# Designing an antibody Fv against a bacterial winged helix DNA-binding domain-containing protein

Target sequence: MKALDGLDPVFEHRARLAIAVLLARHGEISFARFKQQLELTDGNLGAQLRKLEDAGCIALRRDFVERKPVTWYTLTSAGRKALDRHLQALQAVIATAAG

Starting Fv, with heavy and light chains each numbered sequentially: VH: EVQLQESGPSLVKPSQTLSLTCSVTGDSVTSDDWSWIRKFPGNKLEYMGYITLNGFTLYHPSLKSRISITRDTSKNQYYLQLNSVTTEDTATYYCARNDLDYWGQGTSVTVSS VL: DIVLTQSPATLSVTPGDSVSLSCRASQSVKSFLHWYQQKSHESPRLLIKYASERVSGIPSRFSGSGSGTDFTLSINSVETEDFGMYFCQQSYLSLHTFGGGTKLEIK

Co-folded model of the target and the binder:
């Protein structure tokens, strides 16, 4: 099935897909907000974010809000294109099942 | 060859909604990502946002509460809607393929009473 | 967002001069930096993509260099058709940004 060739291993983990989708929707998200929305442990969330960063899909910046450290995350263009390609492949798989 | 052409009003009153259309030929709006850019008096460019091949949008944070980018795949068009305009929205508006390799001619919009 | 700072704001030159235009990013954009020319009453035209890749049809007198945060557009032997605005643009983050521009004008 050629549609499966468009799926990206980076996004096969449900948490990494969710992170990328949230960034696509909201633009920039802090670590704390990811914890709130994904209900992951700090260690697991950190590991998934690192895998996305190592894959070149997200970038981070460090900041201070009211003198506390905050890490902000955003999609790179490469990450956005990879996410869109992956979603397009999923749409093709769904169309095959429907048809 | 990909071609883009903007259309819409050249004059809009403050507090009204600016609505622009980009007509695309030589490519499908569902095969790529499509953006809106504006150039202010004084030659400053602002990337306003885009709509993806899947219909998702990303907007400049300063515009997020006022901007909408949509598309009509049957007409091969995509649209900019900017609500509650002020004189600060006076600019030349461009549609472009998101790689910014193909641009429309630009349409000058003045916001004035 | 990534801020791109272009310098100088204006360059006044005589045809035949060689010039360099600078673009500095507030954080690394790796090689995802692009250069545009915009003449009066025209749309921007892509000159250089990915820091150094000249677009097909762009004269060889245009070249780009740099990576990370510091980028240069070079024009060897400026011609009268080259004057206008020059912009850098980053595509490293999904929210693209432009530099403030450099005006190249004939002395």
């Amino acid at each position: 099935m050629k549609a499966l060739d468009g799926l990206d291993p980076v996004f096969e983990h449900r948490a990494r897909l969710a992170i990328a989708v949230l960034l696509a929707r909201h633009g920039e998200i802090s670590f704390a907000r990811f914890k709130q929305q994904l209900e992951l442990t700090d260690g697991n969330l950190g590991a998934q974010l690192r895998k996305l960063e190592d894959a070149g899909c997200i970038a981070l910046r460090r900041d201070f809000v009211e003198r506390k450290p905050v890490t902000w995350y955003t999609l790179t263009s490469a990450g956005r294109k990879a996410l869109d390609r992956h979603l397009q492949a999923l749409q093709a798989v769904i169309a095959t099942a429907a048809g | 060859e990909v071609q883009l052409q903007e259309s819409g009003p050249s004059l809009v009153k403050p507090s009204q909604t600016l609505s622009l259309t980009c007509s695309v030929t030589g490519d499908s709006v569902t095969s790529d990502d499509w953006s809106w850019i504006r150039k202010f008096p004084g030659n400053k460019l602002e990337y306003m946002g885009y709509i993806t091949l899947n219909g998702f949008t990303l907007y400049h944070p300063s515009l997020k509460s006022r901007i909408s980018i949509t598309r009509d795949t049957s007409k091969n068009q995509y649209y900019l809607q900017l609500n509650s305009v002020t004189t600060e929205d006076t600019a030349t508006y461009y549609c472009a393929r998101n790689d910014l390799d193909y641009w429309g001619q630009g349409t000058s919009v003045t916001v004035s009473s | 967002d990534i801020v791109l700072t272009q310098s100088p704001a204006t360059l006044s030159v005589t045809p035949g001069d060689s010039v360099s235009l600078s673009c500095r990013a507030s954080q690394s954009v790796k090689s995802f930096l692009h250069w545009y020319q915009q003449k009066s009453h025209e749309s921007p035209r892509l000159l250089i993509k990915y820091a150094s890749e000249r677009v097909s049809g762009i004269p060889s007198r245009f070249s780009g260099s740099g990576s990370g945060t510091d980028f240069t557009l070079s024009i060897n032997s400026v011609e009268t058709e080259d004057f206008g605005m020059y912009f850098c643009q980053q595509s490293y983050l999904s929210l693209h940004t432009f530099g403030g521009g450099t005006k190249l004008e004939i002395k």

All structures and binding changes described here are computational predictions, not measurements.

## Design 1: Heavy T52S

The heavy T52S variant is predicted to bind better than its parent, the starting sequence. In CDR-H2, threonine rests against target D84, whereas serine only grazes D84 and R80 on the same target helix. Removing a methyl group while keeping the hydroxyl may ease the fit, although no new bond explains the gain. This design becomes the parent sequence.

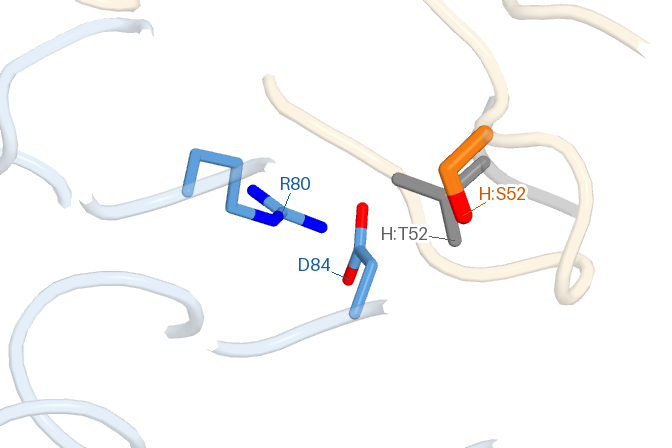
Heavy T52S beside target R80 and D84, with the old side chain in gray, the new one in orange and target residues in blue. Throughout, dashed lines are the polar contacts of just the one model drawn; the text goes by what most predictions agree on, which may be fewer bonds.

## Design 2: Heavy Y50G, heavy L53Y and light S91T

With heavy Y50G, heavy L53Y and light S91T in place, the binder is predicted to fall far short of the parent sequence. In the parent, heavy Y50 lies against target R80 and hydrogen-bonds to it, heavy L53 brushes target Q88, and the light S91 backbone bonds to target S77. The variant cannot be placed reliably on the target. Stripping away the tyrosine side chain is a plausible cause, but either other mutation could contribute. None is kept.

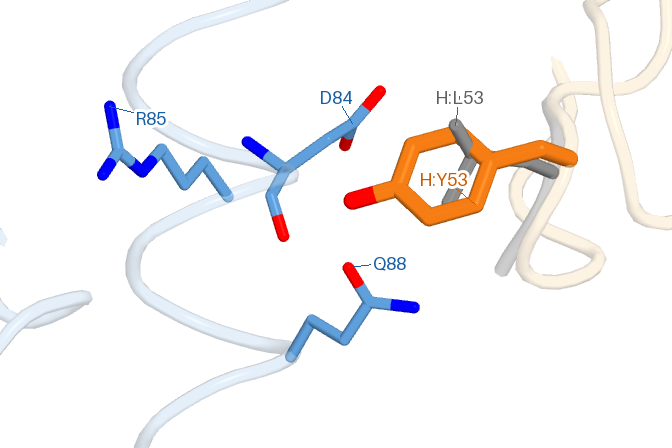
Heavy L53Y near target D84, R85 and Q88, with the variant superimposed on the parent's pose.

## Design 3: Light Y92S

Light Y92S gives a much worse predicted binder. This CDR-L3 tyrosine covers target A59 and T76 while its backbone hydrogen-bonds to that of target S77. With serine, no dependable pose emerges. Serine could make the same backbone bond, so the likely loss is the ring, which buries these small target side chains and may steady the loop. Light Y92 stays.

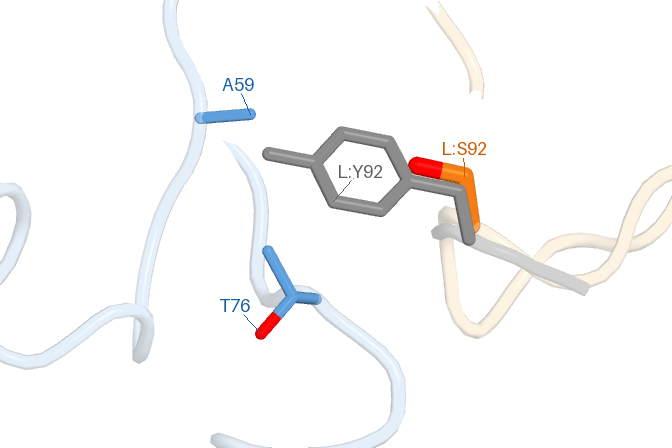
Light Y92S near target A59 and T76, with the variant superimposed on the parent's pose.

## Design 4: Light F32V and light S94D

The variant carrying light F32V and S94D looks, in the prediction, like a better binder than the parent sequence. Light position 32, in CDR-L1, has no lasting target contact with either residue. At light 94, aspartate keeps the backbone-to-backbone bond with target L75 and gives up serine's additional bond there. In exchange, it nestles against target L75 and R80 and forms a salt bridge with the arginine.

Heavy L53 also settles against target Q88, and heavy N54 gains a hydrogen bond to target D84. The new charge pair is the likeliest source of improvement, though it is not tested alone. Both mutations are carried forward.

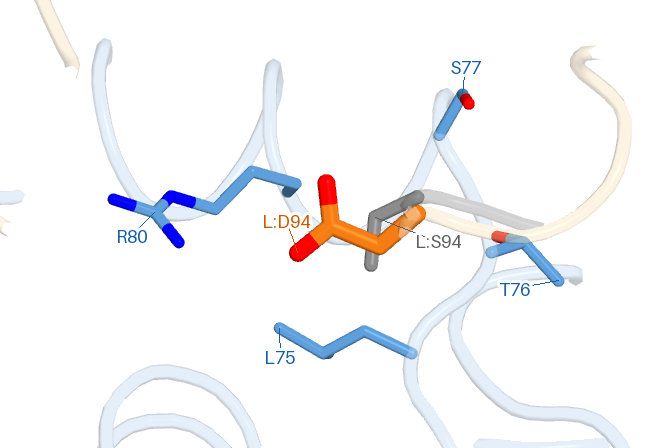
Light S94D beside target L75, T76, S77 and R80.

## Design 5: Heavy S52D and light H96V

With heavy S52D and light H96V, the binder is expected to underperform the parent sequence badly. Heavy S52 and light H96 make only glancing contact with target D84 and S77, respectively, yet the variant has no trustworthy pose. Aspartate would put a negative charge beside D84, and valine would remove a polar group near S77. Either could be harmful, and both are discarded.

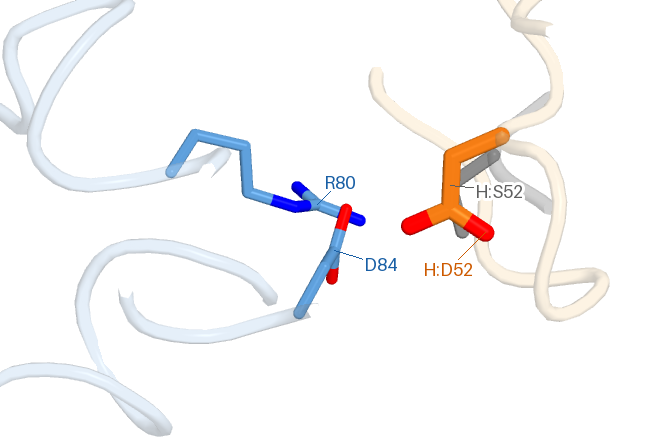
Heavy S52D near target R80 and D84, with the variant superimposed on the parent's pose.

## Design 6: Heavy N54L and light L93E

Heavy N54L with light L93E yields a worse predicted binder. Leucine at heavy 54 lies against target D84, L87 and Q88 but cannot supply asparagine's hydrogen bond to D84. Glutamate at light 93 retains contact with target T74 and the backbone bond to target S77, and adds a hydrogen bond to T74. The added contacts may not repay the cost of covering charged groups without satisfying them fully. The parent sequence is unchanged.

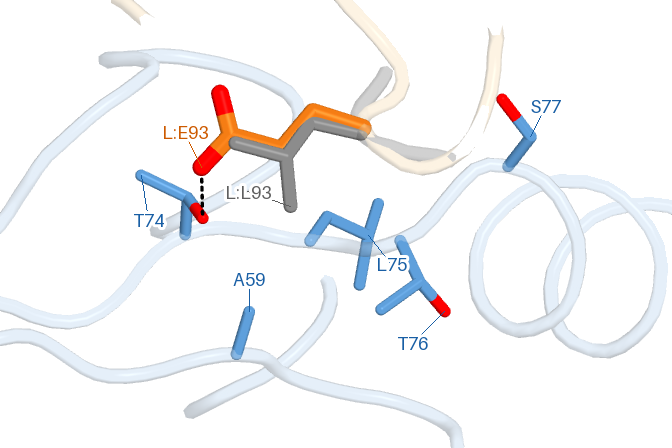
Light L93E beside target A59, T74, L75, T76 and S77.

## Design 7: Heavy L53N, light Y92R and light L93V

The heavy L53N, light Y92R and light L93V variant is modelled as a far worse binder than the parent sequence. It adopts a different pose, in which heavy N53 lacks leucine's contact with target Q88. Light R92 abandons target A59, T76 and S77 for a salt bridge with target D8, while light V93 leaves T74 and S77 and merely skims target A78. A new salt bridge seems poor compensation for losing the CDR-L3 footing. All three mutations are dropped.

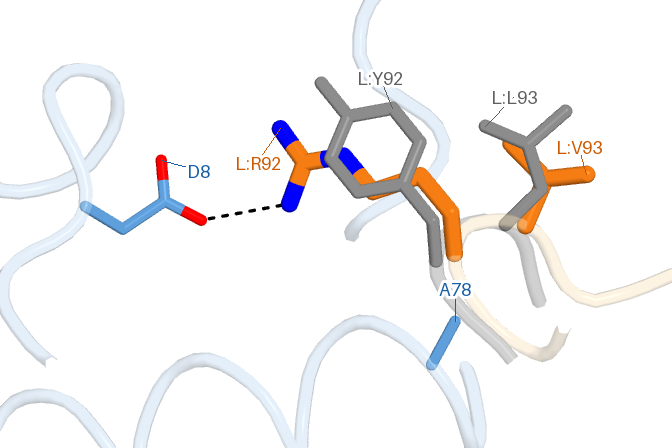
Light Y92R and L93V with target D8 and A78, the parent binder superimposed on the new pose.

## Design 8: Heavy N54I and heavy D99Q

With heavy N54I and D99Q in place, the binder is predicted to underperform the parent sequence. Like leucine, isoleucine at heavy 54 touches target D84, L87 and Q88 but forfeits the hydrogen bond to D84. In CDR-H3, neutral glutamine loses the salt bridge from heavy D99 to target K81 and finds no stable replacement. Both losses plausibly matter, and neither mutation is retained.

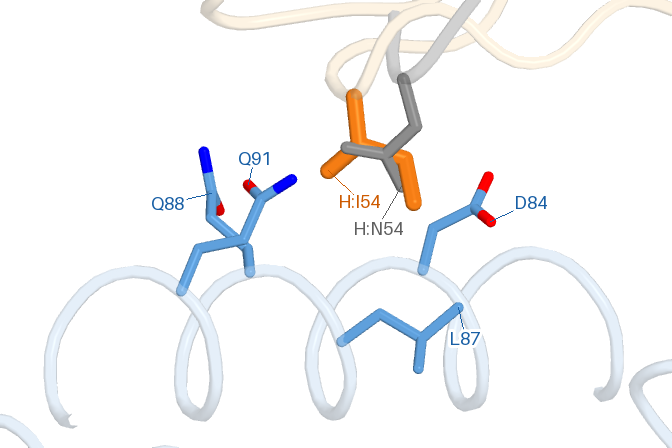
Heavy N54I beside target D84, L87, Q88 and Q91.

## Design 9: Heavy L58F, light L93F and light D94Y

Heavy L58F, light L93F and light D94Y together make a much worse predicted binder. Heavy F58 just reaches target R80, where leucine had no steady contact, and light F93 adds target A59 to leucine's contacts. Light Y94 still lies against target L75 and R80, but loses both the backbone bond and the salt bridge.

Light H96 gains a bond to target S77, while heavy Y50 no longer rests against R80 and heavy N54 loses its bond to target D84. Aromatic bulk appears to displace more useful polar interactions, so the parent sequence stands.

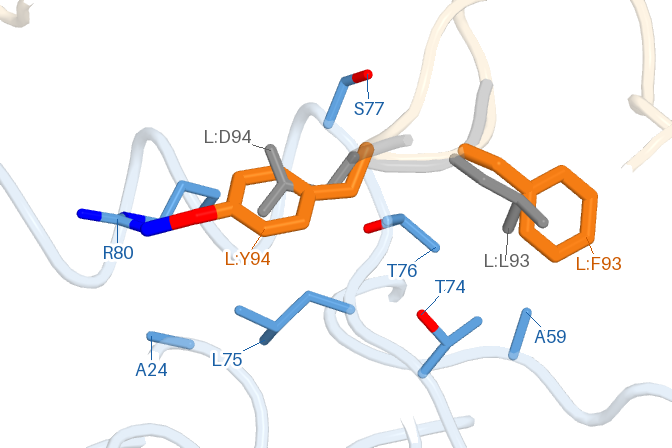
Light D94Y and L93F among target A24, A59, T74, L75, T76, S77 and R80.

## Design 10: Heavy D33S, heavy L53R and heavy T57Q

The heavy D33S, L53R and T57Q variant is expected to bind far worse than the parent sequence. In the parent, heavy D33 of CDR-H1 sits near the like-charged target D84, heavy L53 contacts target Q88, and heavy T57 grazes target A24. Removing the apparent repulsion might seem helpful, but the variant has no reliable pose. Trading a negative charge for a positive one may suit a helix bearing R80, K81 and R85 poorly, though the cause is unresolved. The mutations are set aside.

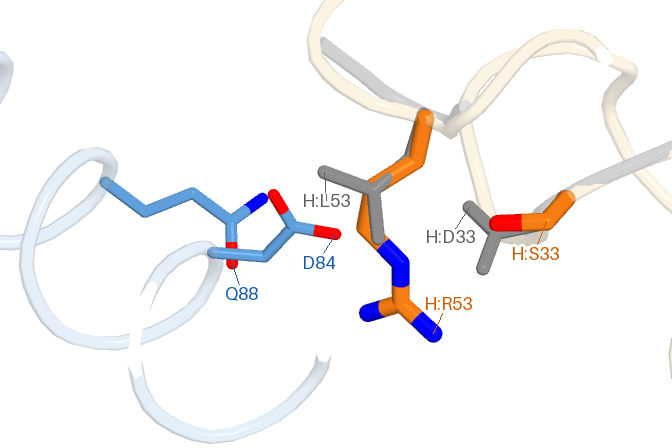
Heavy L53R and D33S near target D84 and Q88, with the variant superimposed on the parent's pose.

## Design 11: Light Y92F and light L93T

With light Y92F and L93T, the binder is predicted to trail the parent sequence by a wide margin. Phenylalanine preserves tyrosine's contacts with target A59, T76 and S77. Threonine keeps the backbone bond to S77 but loses leucine's contact with target T74. This points toward the shorter, more polar residue at light 93, although so small a contact change hardly explains so large a drop. The pair is not kept.

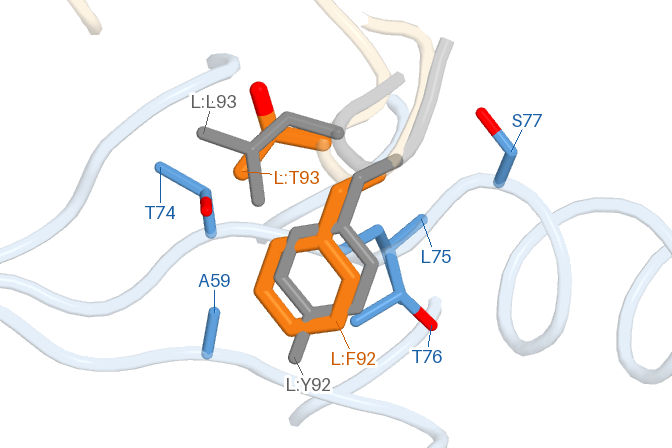
Light L93T and Y92F beside target A59, T74, L75, T76 and S77.

## Design 12: Heavy F56S

Heavy F56S leaves predicted binding about the same. Serine loses phenylalanine's hydrophobic contact with target L87, and the pose shifts. Heavy D32 and D33 gain salt bridges with target K81 and R80, respectively, while light L93 leaves target T74 and light D94 loses its backbone bond to target L75. These changes appear to cancel, and the parent sequence keeps heavy F56.

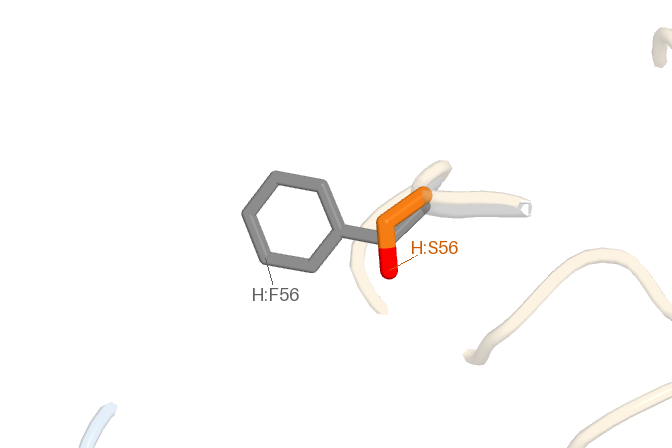
Heavy F56S, with the parent binder superimposed on the new pose and no target residue near enough to draw.

## Design 13: Heavy N54T and light L95P

The heavy N54T and light L95P variant is modelled as a better binder than the parent sequence. Threonine retains the hydrogen bond to target D84 and also fits against D84 and Q88, combining the polar and packing roles that leucine and isoleucine could not. Light 95 has no persistent target contact before or after, but proline may stiffen CDR-L3.

Heavy S52 now bonds to D84 too, heavy L58 meets target R80, and light L93 meets target T76. Meanwhile, heavy Y50 releases R80 and heavy L53 draws back from Q88. Either mutation could drive this rearrangement, and both enter the parent sequence.

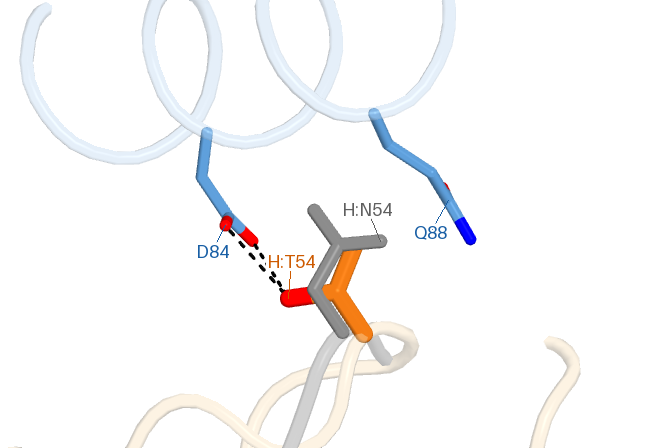
Heavy N54T beside target D84 and Q88, with the parent binder superimposed on the new pose.

## Design 14: Heavy L53Q, heavy N98D and light Y92F

With heavy L53Q, heavy N98D and light Y92F in place, the binder is predicted to outperform the parent sequence. Heavy 53 remains peripheral, brushing target R85 and no longer Q88. At heavy 98, aspartate turns a faint contact with target K81 into a salt bridge, and heavy D33 also closes against that lysine. This charge pairing is the most plausible benefit.

Light F92 again preserves the contacts with target A59, T76 and S77. Its presence here suggests that the hydroxyl is dispensable and strengthens the suspicion of light L93T in design 11. All three mutations are carried forward.

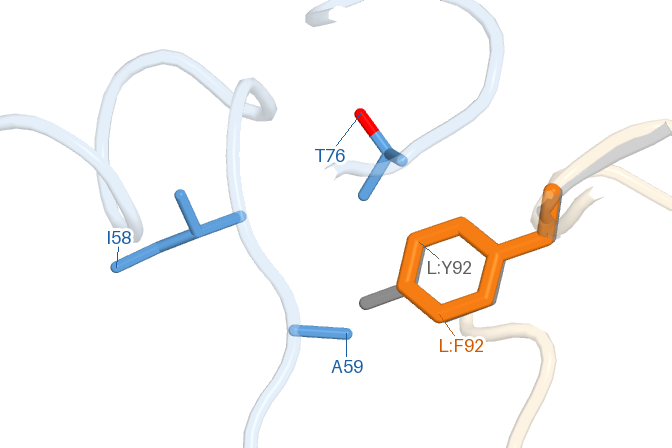
Light Y92F beside target I58, A59 and T76.

## Design 15: Heavy Y50A, heavy S52D and heavy L58Y

Heavy Y50A, S52D and L58Y produce a far worse predicted binder. Alanine loses the contact that heavy Y50 now makes with target K81, while heavy Y58 simply takes over leucine's contact with target R80. Heavy D52 replaces a hydrogen bond to target D84 with a like-charge encounter.

Heavy T54 also loses its bond to D84, and heavy D33 no longer presses against K81. A new backbone bond from heavy T54 to target Q88 and renewed contact between light L93 and target T74 do not make up the difference. As in designs 2 and 5, shrinking heavy 50 and acidifying heavy 52 are the suspects, and the parent sequence is retained.

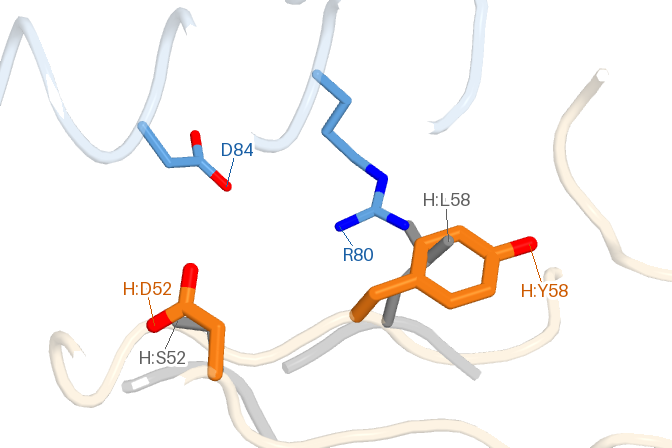
Heavy L58Y and S52D beside target R80 and D84.

## The final design and what the target favors

Design 14 is the best overall, with a confidently modelled interface and far better predicted binding than the start. It carries heavy T52S, L53Q, N54T and N98D, and light F32V, Y92F, S94D and L95P.

Final Fv: VH: EVQLQESGPSLVKPSQTLSLTCSVTGDSVTSDDWSWIRKFPGNKLEYMGYISQTGFTLYHPSLKSRISITRDTSKNQYYLQLNSVTTEDTATYYCARDDLDYWGQGTSVTVSS VL: DIVLTQSPATLSVTPGDSVSLSCRASQSVKSVLHWYQQKSHESPRLLIKYASERVSGIPSRFSGSGSGTDFTLSINSVETEDFGMYFCQQSFLDPHTFGGGTKLEIK

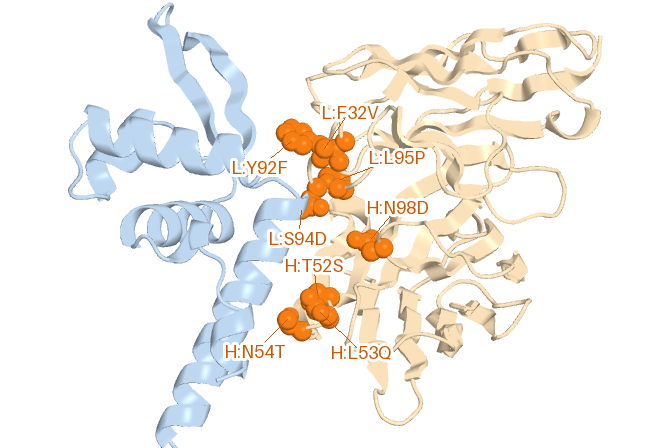
The final complex, with the target in pale blue, the binder in pale orange and side chains that differ from the start as orange spheres.

Along the target helix, the predictions favor acidic partners for the basic residues: light D94 for target R80, and heavy D33 and D98 for target K81. Target D84 is best served by small, neutral hydrogen-bond donors, here heavy S52 and T54. Larger side chains surround these polar contacts, with heavy Y50 against K81 and heavy F56 and L58 against R80, although heavy F56 proves replaceable in an earlier parent.

Beside the helix, the predictions favor an aromatic ring at light 92 over target A59 and T76, with its backbone bonded to target S77. Light D94 and H96 also bond to S77, and leucine at light 93 rests against T76.

The clearest change to avoid is serine in place of the light 92 ring, the only unfavorable mutation tested alone. Combined mutations also argue against aspartate at heavy 52, a tiny residue at heavy 50, a purely hydrophobic one at heavy 54, replacing light L93, and giving up the acidic partners of target R80 and K81.